# A nanobody against a helical face of a DUF2384 protein

A surface that mixes hydrocarbon with charge poses a double problem: a binder must cover the nonpolar groups without depriving their charged neighbours of water or a partner. The target here, a DUF2384 domain-containing protein from Pseudomonadota (possibly a single domain of it), offered such a surface, with leucines and aromatic rings lying among acidic and basic side chains. The structures were computer models, and every effect on binding was predicted by evaluating them, with nothing measured.

Target sequence: MAQAQVAHSYAVVSGFVDSLQEPRTPYISPSRLSKALGVKVANLAELTGVHRNTLRNPSSERLQGRMREMIKAISAVAELTGDLQKAIYWYRNEPIADYGHRTAAELVADGEIEAVLAYIRDLENGARG

Starting nanobody: QVQLVESGGGSVQAGGSLRLSCAASGYTSSLRLMGWFRQAPGKEREGVAALITLLKIIYYADSVKGRFTVSLDNAKNTVYLQMNSLKPEDTALYYCAANTYVSRGFLSPENYLYWGQGTQVTVSA

Predicted structure:
Amino acid sequence: MAQAQVAHSYAVVSGFVDSLQEPRTPYISPSRLSKALGVKVANLAELTGVHRNTLRNPSSERLQGRMREMIKAISAVAELTGDLQKAIYWYRNEPIADYGHRTAAELVADGEIEAVLAYIRDLENGARG
Amino acid sequence: QVQLVESGGGSVQAGGSLRLSCAASGYTSSLRLMGWFRQAPGKEREGVAALITLLKIIYYADSVKGRFTVSLDNAKNTVYLQMNSLKPEDTALYYCAANTYVSRGFLSPENYLYWGQGTQVTVSA
């Protein structure tokens, strides 16, 4: 039972990540990512912290790097919880008191992905006594 | 260490409401997962709801979705279980439980290190 549940969770996160790439390219699709997040593509500029003109070049290293950071944070919570939609909601909406009530999305847009990942690792590792 | 104390149990008629409280004390800053469990006579302990404290992500057993709500008061280190539209089959001893890390199986009792002594809820027809 626990093994099957864990395997199912990994498949959900893997399917999410795979669904975001353009066919036959190494690039993450801004349109697929925005759809998965429930936002318009134009809103990705805000979420990634790039200028709107950067969205015109989907293969831009700056845009791709920020989208990978977003996906990494969302996937980490989705793996921890087994629930992609709750992970996306948390990423976009939940204020984190320890970081001035900024959301994970705001932290990533500010270039602070490592703070977000450390926060998630703390949940996994905690004080195991 | 962490200590958990439940309160708010009692007797109500079907359709009624109760609010349970779980007050945590001790090394509470280490808590990452909190849950509500219940055990009816002759049955195994079952998960009711769970809260991942730092993410404020909540899970409910299917049997209570839409009727029960979990909330957290960080200032008081207290987790609440608001139980509405109570049914006789909700009659049980309700336990609060906690862990210092998050692992999947949030409604599984084996994933919880700390337990309260329980508070009785009785729902009459």
């Amino acid at each position: 039972m626990a093994q099957a549940q864990v395997a199912h969770s990994y498949a959900v996160v893997s399917g999410f990540v795979d669904s975001l790439q353009e066919p036959r390219t190494p690039y993450i699709s801004p349109s697929r990512l925005s759809k998965a997040l429930g936002v318009k593509v134009a809103n990705l500029a805000e979420l990634t912290g790039v200028h709107r003109n950067t969205l015109r070049n989907p293969s831009s290293e700056r845009l791709q790097g920020r989208m990978r950071e977003m996906i990494k944070a969302i996937s980490a919570v989705a793996e921890l919880t087994g629930d992609l939609q709750k992970a996306i909601y948390w990423y976009r909406n939940e204020p984190i008191a320890d970081y001035g009530h900024r959301t994970a999305a705001e932290l990533v847009a500010d270039g602070e992905i490592e703070a977000v990942l450390a926060y998630i690792r703390d949940l996994e590792n905690g004080a195991r006594g | 260490q962490v200590q958990l104390v439940e309160s708010g149990g009692g007797s109500v008629q079907a359709g009624g409401s109760l609010r349970l409280s779980c007050a945590a004390s001790g090394y509470t800053s280490s808590l990452r997962l909190m849950g509500w469990f219940r055990q009816a006579p002759g049955k195994e302990r079952e998960g009711v709801a769970a809260l991942i404290t730092l993410l404020k992500i909540i899970y409910y057993a299917d049997s209570v979705k839409g009727r029960f709500t979990v909330s957290l008061d960080n200032a008081k280190n207290t987790v609440y279980l608001q139980m509405n539209s109570l049914k006789p089959e909700d009659t049980a001893l309700y336990y609060c439980a906690a862990n210092t890390y998050v692992s999947r199986g949030f409604l599984s009792p084996e994933n919880y290190l700390y337990w309260g002594q329980g508070t009785q809820v009785t729902v009459s027809a």

Both chains are numbered sequentially, without an antibody numbering scheme. At the start, the binder's CDR2 lay against target K86, W90, E94, Y119 and L123, its CDR3 reached target S9, L80, T81, G82 and L123, and R32 of CDR1 paired with target D122. Each trial was made on the best design so far, the incumbent, and compared with it.

## CDR2 at the Y119 and L123 helix

Trial 1, L54F/L55T, gave a large predicted loss. Binder L54 had rested on target Y119 and L123, and L55 on W90 and L123. The edits put a ring at one position and a short, polar side chain at the other. No reliable pose emerged, and the two effects could not be separated.

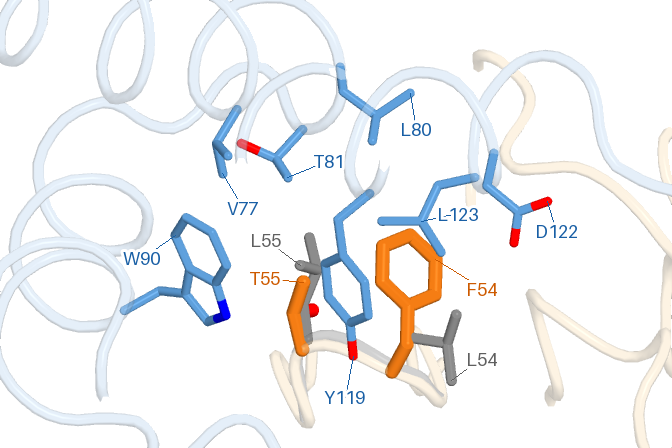
L54F/L55T is overlaid on the earlier pose near target W90, Y119 and L123, with old side chains gray, new ones orange and target residues blue. Only one of the repeated predictions is pictured each time, with dashes for its possible hydrogen bonds; the discussion ignores those that don't recur across predictions.

Trial 2 took L54F alone, and it ranked worse. Like leucine, the phenylalanine touched target Y119 and L123 and kept a backbone hydrogen bond to Y119, so the contacts did not explain the loss. The milder outcome did suggest that L55T had added to the damage in trial 1.

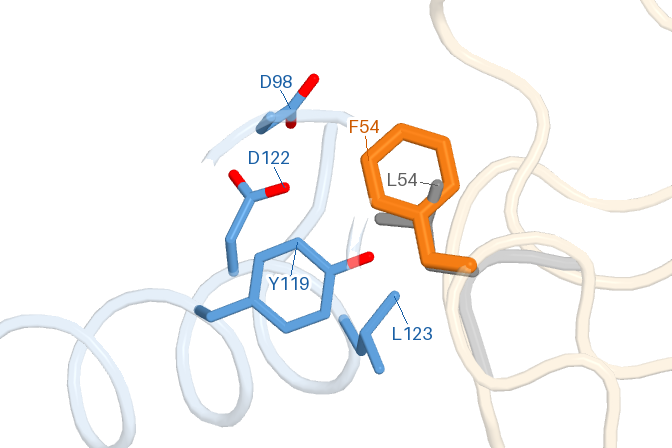
L54F is shown with target D98, Y119, D122 and L123.

## CDR3 and the flanking CDR2 contacts

With I58D/Y101I, in trial 3, computed binding went down. Binder position 58 kept its backbone hydrogen bond to target K86. In CDR3, Y101 had only grazed target residues 123 to 126, whereas isoleucine settled against E124 and N125. Placing hydrocarbon against polar groups may have been costly, but the new charge at 58 could equally have been responsible.

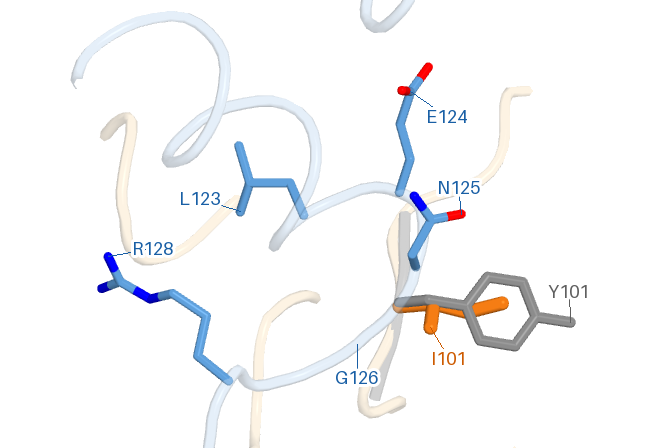
Y101I is shown beside target L123, E124, N125 and G126.

Trial 4, L55A/Y101Q, ranked far worse and yielded no dependable pose. Alanine lacked the reach with which binder L55 had met target W90 and L123, while glutamine replaced a tyrosine that made little contact. The shortening at 55 was the likelier cause, though it was not tested alone.

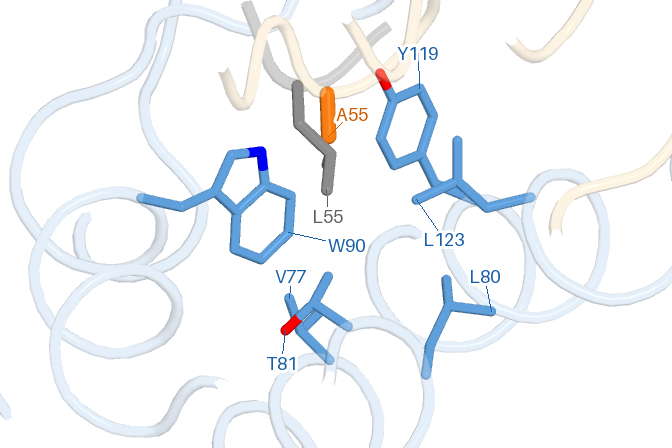
L55A is shown among target V77, L80, T81, W90, Y119 and L123.

Y101W, in trial 5, left computed binding essentially unchanged. The larger ring lay against target R128, where the tyrosine had skimmed residues 123 to 126. Aromatic rings can pair well with arginine, but this peripheral contact brought no evident advantage, and the edit was dropped.

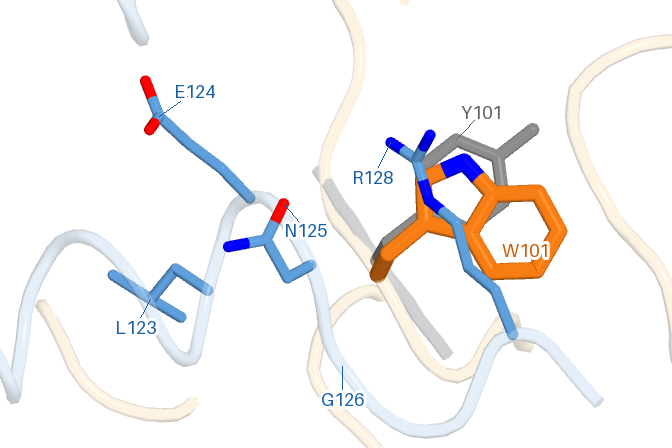
Y101W is shown with target E124, N125, G126 and R128.

Trial 6 combined L54F/R104S, for a large predicted loss. Binder R104 had hydrogen-bonded to target S9 and stretched across L80, T81 and G82, a span too long for serine. The variant could not be placed with confidence. Since L54F alone had cost less, removing the arginine probably deepened the loss.

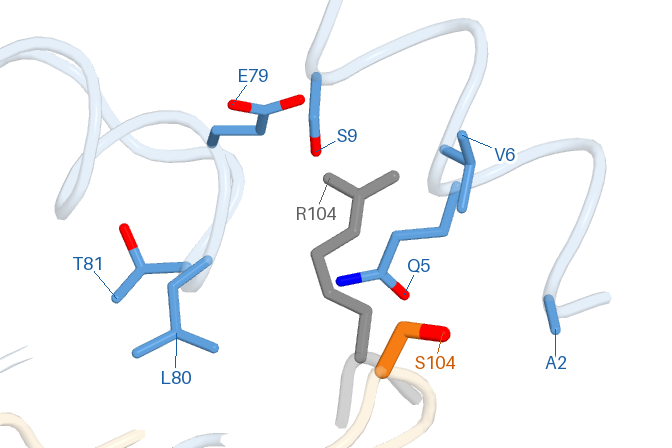
R104S is shown near target S9, E79, L80 and T81.

## The T81 and K86 edge

In trial 7, I57L ranked about level with the incumbent and was not kept. Binder I57 had leaned on target K86; leucine, branching farther from the backbone, also reached W90. Meanwhile binder Y59 lost its hydrogen bond to the backbone of target T81, and the two changes may have offset each other.

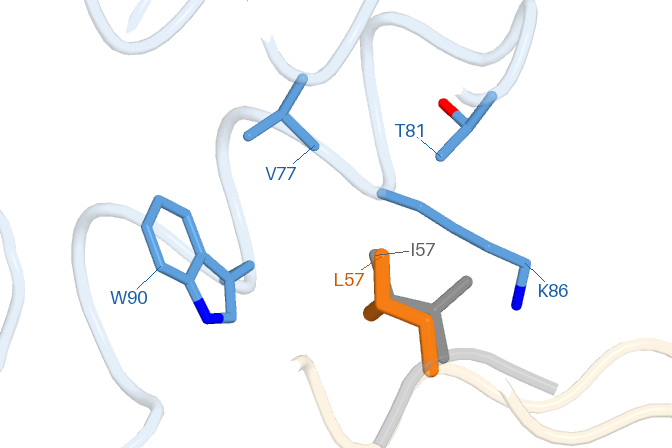
I57L is shown with target V77, T81, K86 and W90.

Computed binding fell steeply in trial 8, with Y59F/V102Q. Phenylalanine lacked the hydroxyl that binder Y59 had offered to target T81. Glutamine put a polar amide where V102 had nestled against target L80 and L123 while bonding to L123 backbone to backbone. Disturbing that nonpolar fit was a plausible cause, but neither edit was isolated and no trustworthy pose was found.

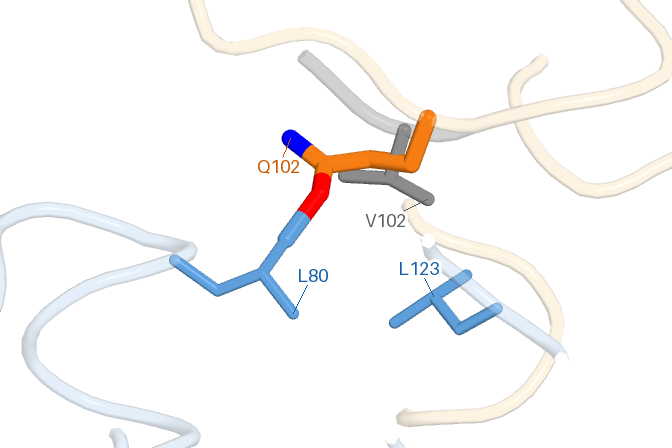
V102Q is shown against target L80 and L123.

Trial 9, Y59R, also ranked far worse, again without a credible pose. The tyrosine had lain along target K86, so arginine would have replaced a ring with a positive charge beside a positive lysine. That seemed a better explanation than the hydrogen bond to T81, which had disappeared in trial 7 at no net cost.

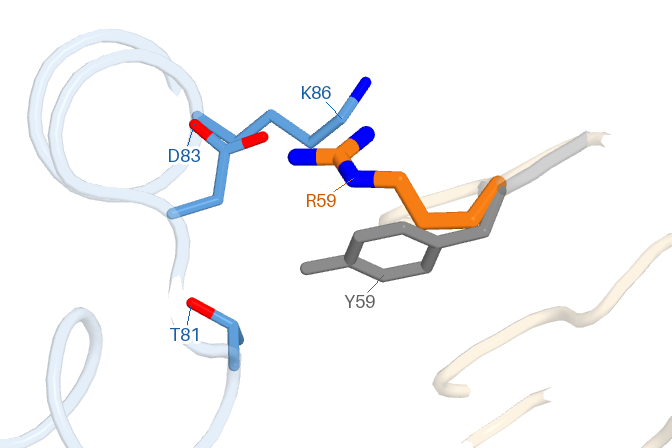
Y59R is overlaid on the earlier pose beside target T81, D83 and K86.

## The base of the CDR2 turn and the CDR3 rim

Trial 10, L54G/R104Y, produced neither a predicted gain nor a loss, and the starting design remained the incumbent. Glycine at binder position 54 preserved the backbone bond to target Y119 but gave up the side-chain packing. Tyrosine at 104 exchanged target S9 and L80 for Q5 and H8, while still covering T81 and G82. Either both edits were tolerated or one compensated for the other.

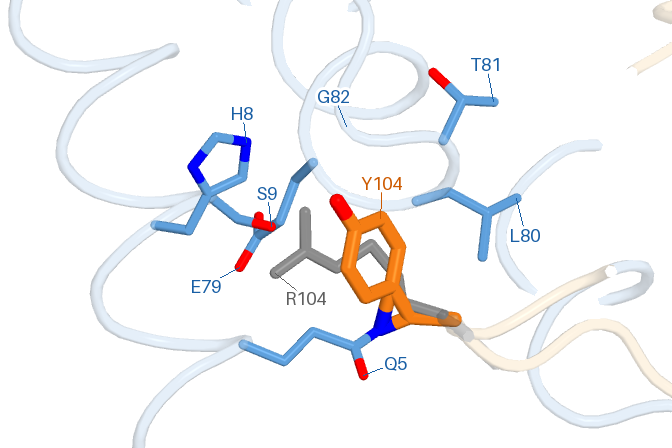
R104Y is shown with target Q5, H8, S9, T81 and G82.

Trial 11, L54K, brought a predicted gain and became the incumbent. The lysine retained leucine's contacts with target Y119 and L123, including the backbone bond, and added salt bridges to D98 and D122. Binder R104 also picked up target Q5. Lysine apparently suited both halves of this spot, its methylene chain lying on the nonpolar surface and its amino group reaching acids that leucine, phenylalanine and glycine could not neutralize.

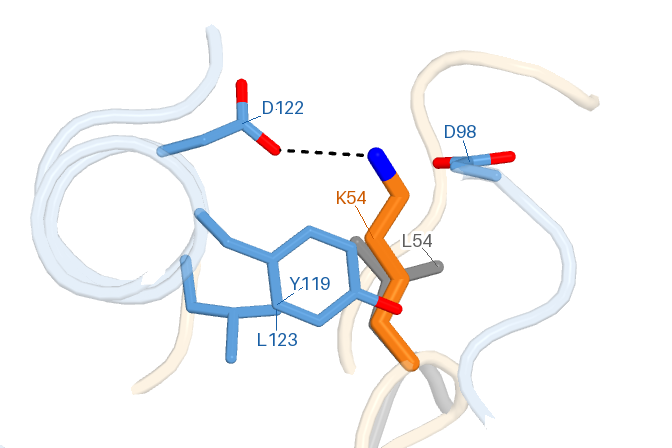
L54K is shown among target D98, Y119, D122 and L123.

T53P/Y101K ranked better in trial 12, and both edits were carried forward. Binder position 53 made no lasting target contact as either threonine or proline. Y101, which in the incumbent lay against target R128, gave way to a lysine that only brushed residues 123 to 126, and binder R104 lost its hydrogen bond and packing with Q5. The contacts did not account for the gain. Proline may have stiffened the CDR2 turn, but it was never tried alone.

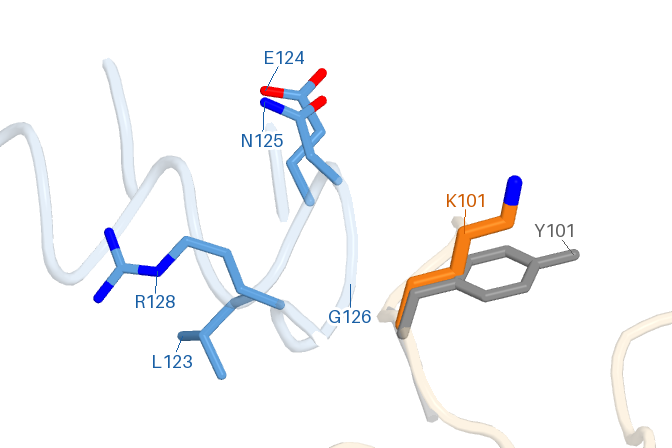
Y101K is shown near target E124, N125, G126 and R128.

In trial 13, I52L lowered computed binding. Binder I52 had lightly touched target T81 and L123, and leucine grazed only T81. The salt bridge from binder K54 to target D122 also disappeared, suggesting that a residue with little direct contact had helped to position its neighbours.

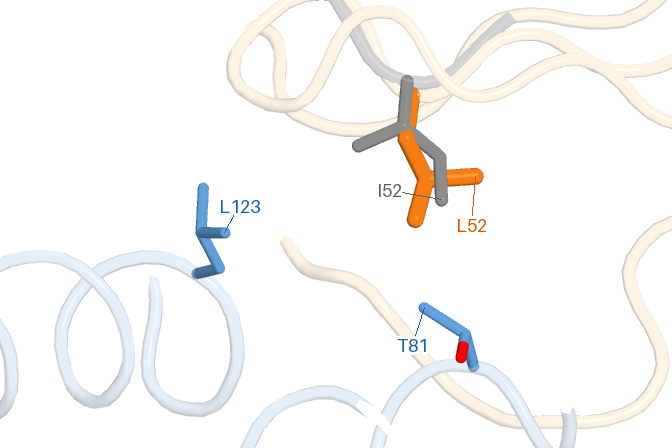
I52L is shown with target T81 and L123.

## The surface around W90 and K86

Trial 14, Y27F/L55F, ended in a large predicted loss. Binder position 27, in CDR1, had no persistent target contact before or after. At 55, phenylalanine kept target W90 and L123 and spread onto V77, L80, T81 and Y119. The wider contact may have reflected crowding in a space sized for leucine, although an indirect effect of Y27F could not be excluded.

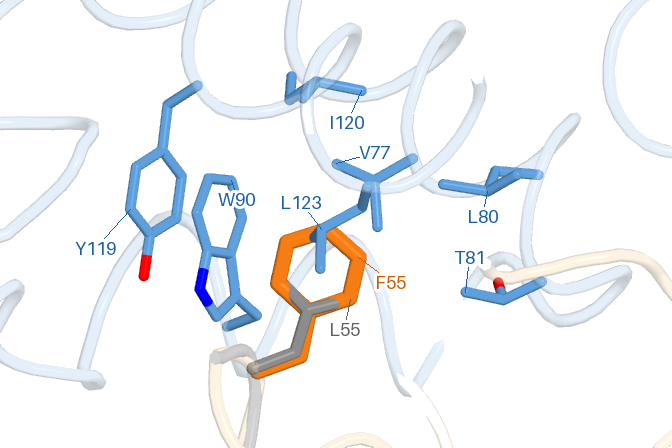
L55F is shown among target V77, L80, T81, W90, Y119 and L123.

S30L/I57D, in trial 15, ranked much the same as the incumbent and was set aside. Binder position 30 still only skimmed target A127. Aspartate at 57 touched target K86 as isoleucine had, but formed no salt bridge despite their opposite charges. The hydrogen bond from binder Y59 to target T81 was lost again.

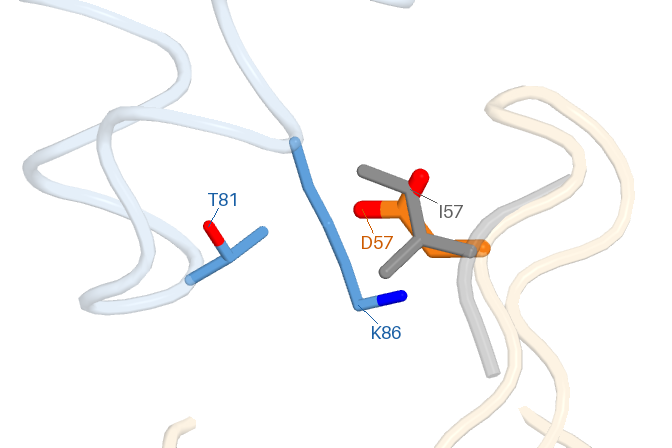
I57D is shown beside target T81 and K86.

Trial 16, L55Y alone, sent computed binding sharply down and left no well-defined pose. In place of the binder leucine that had met target W90 and L123, tyrosine brought extra bulk and a hydroxyl into largely nonpolar surroundings. Together with the threonine, alanine and phenylalanine variants, this pointed to a pocket selective for size and shape.

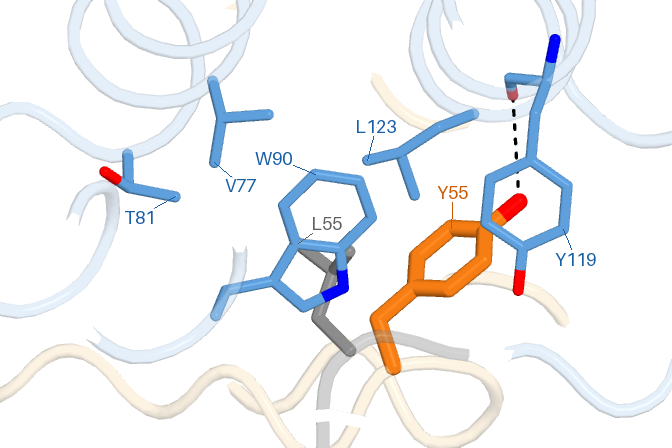
L55Y is shown with target V77, T81, W90, Y119 and L123.

Trial 17, I57M/K101Y, gave a predicted gain and was kept. Binder position 101 returned to tyrosine and stayed in only glancing contact with the target. Methionine, longer and more flexible than isoleucine, extended from target K86 to T81 and W90. The hydrogen bonds from binder I58 to K86 and from Y59 to T81 were both lost. The broader packing plausibly outweighed them, but the reversion at 101 may have contributed.

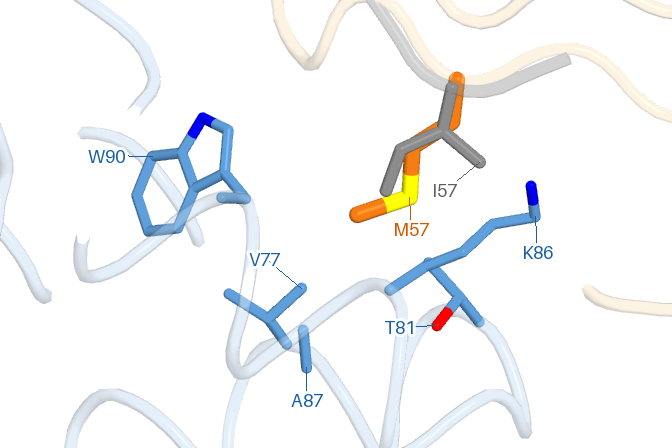
I57M is shown among target V77, T81, K86, A87 and W90.

## The whole interface

The best design carried T53P/L54K/I57M. It ranked far better than the start, and its interface was modelled with confidence. Binder K54 retained its salt bridge to target D122, though no longer the one to D98.

Final nanobody: QVQLVESGGGSVQAGGSLRLSCAASGYTSSLRLMGWFRQAPGKEREGVAALIPKLKMIYYADSVKGRFTVSLDNAKNTVYLQMNSLKPEDTALYYCAANTYVSRGFLSPENYLYWGQGTQVTVSA

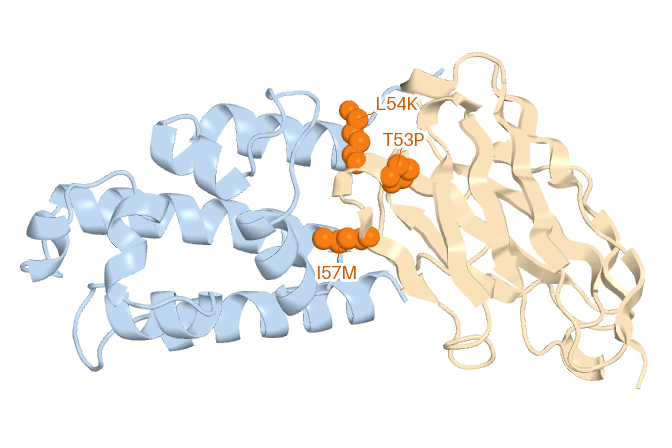
The final complex is shown with the target pale blue, the binder pale orange and the side chains that differ from the start as orange spheres.

The predictions favored a closely fitted nonpolar centre with matching charges around it. Binder L55 lay against target W90 and L123, and V102 against L80 and L123, with F106 covering T81. Position 54 did best with lysine, which could both pack and reach an acid, alongside the existing pairs of binder R32 with target D122 and binder K56 with target E94.

Around that centre, the favored design had a flexible, nonpolar methionine at 57 and a tyrosine at 59 along target K86, with isoleucine at 52 and proline at 53 as possible supports for the loop. Position 104 appeared to need a long or large side chain over target T81 and G82, while 101 was comparatively permissive.

The predictions argued against smaller or aromatic residues at 55, phenylalanine at 54, leucine at 52 and arginine at 59. Less certainly, since they came only with other edits, they also disfavored glutamine at 102 and serine at 104.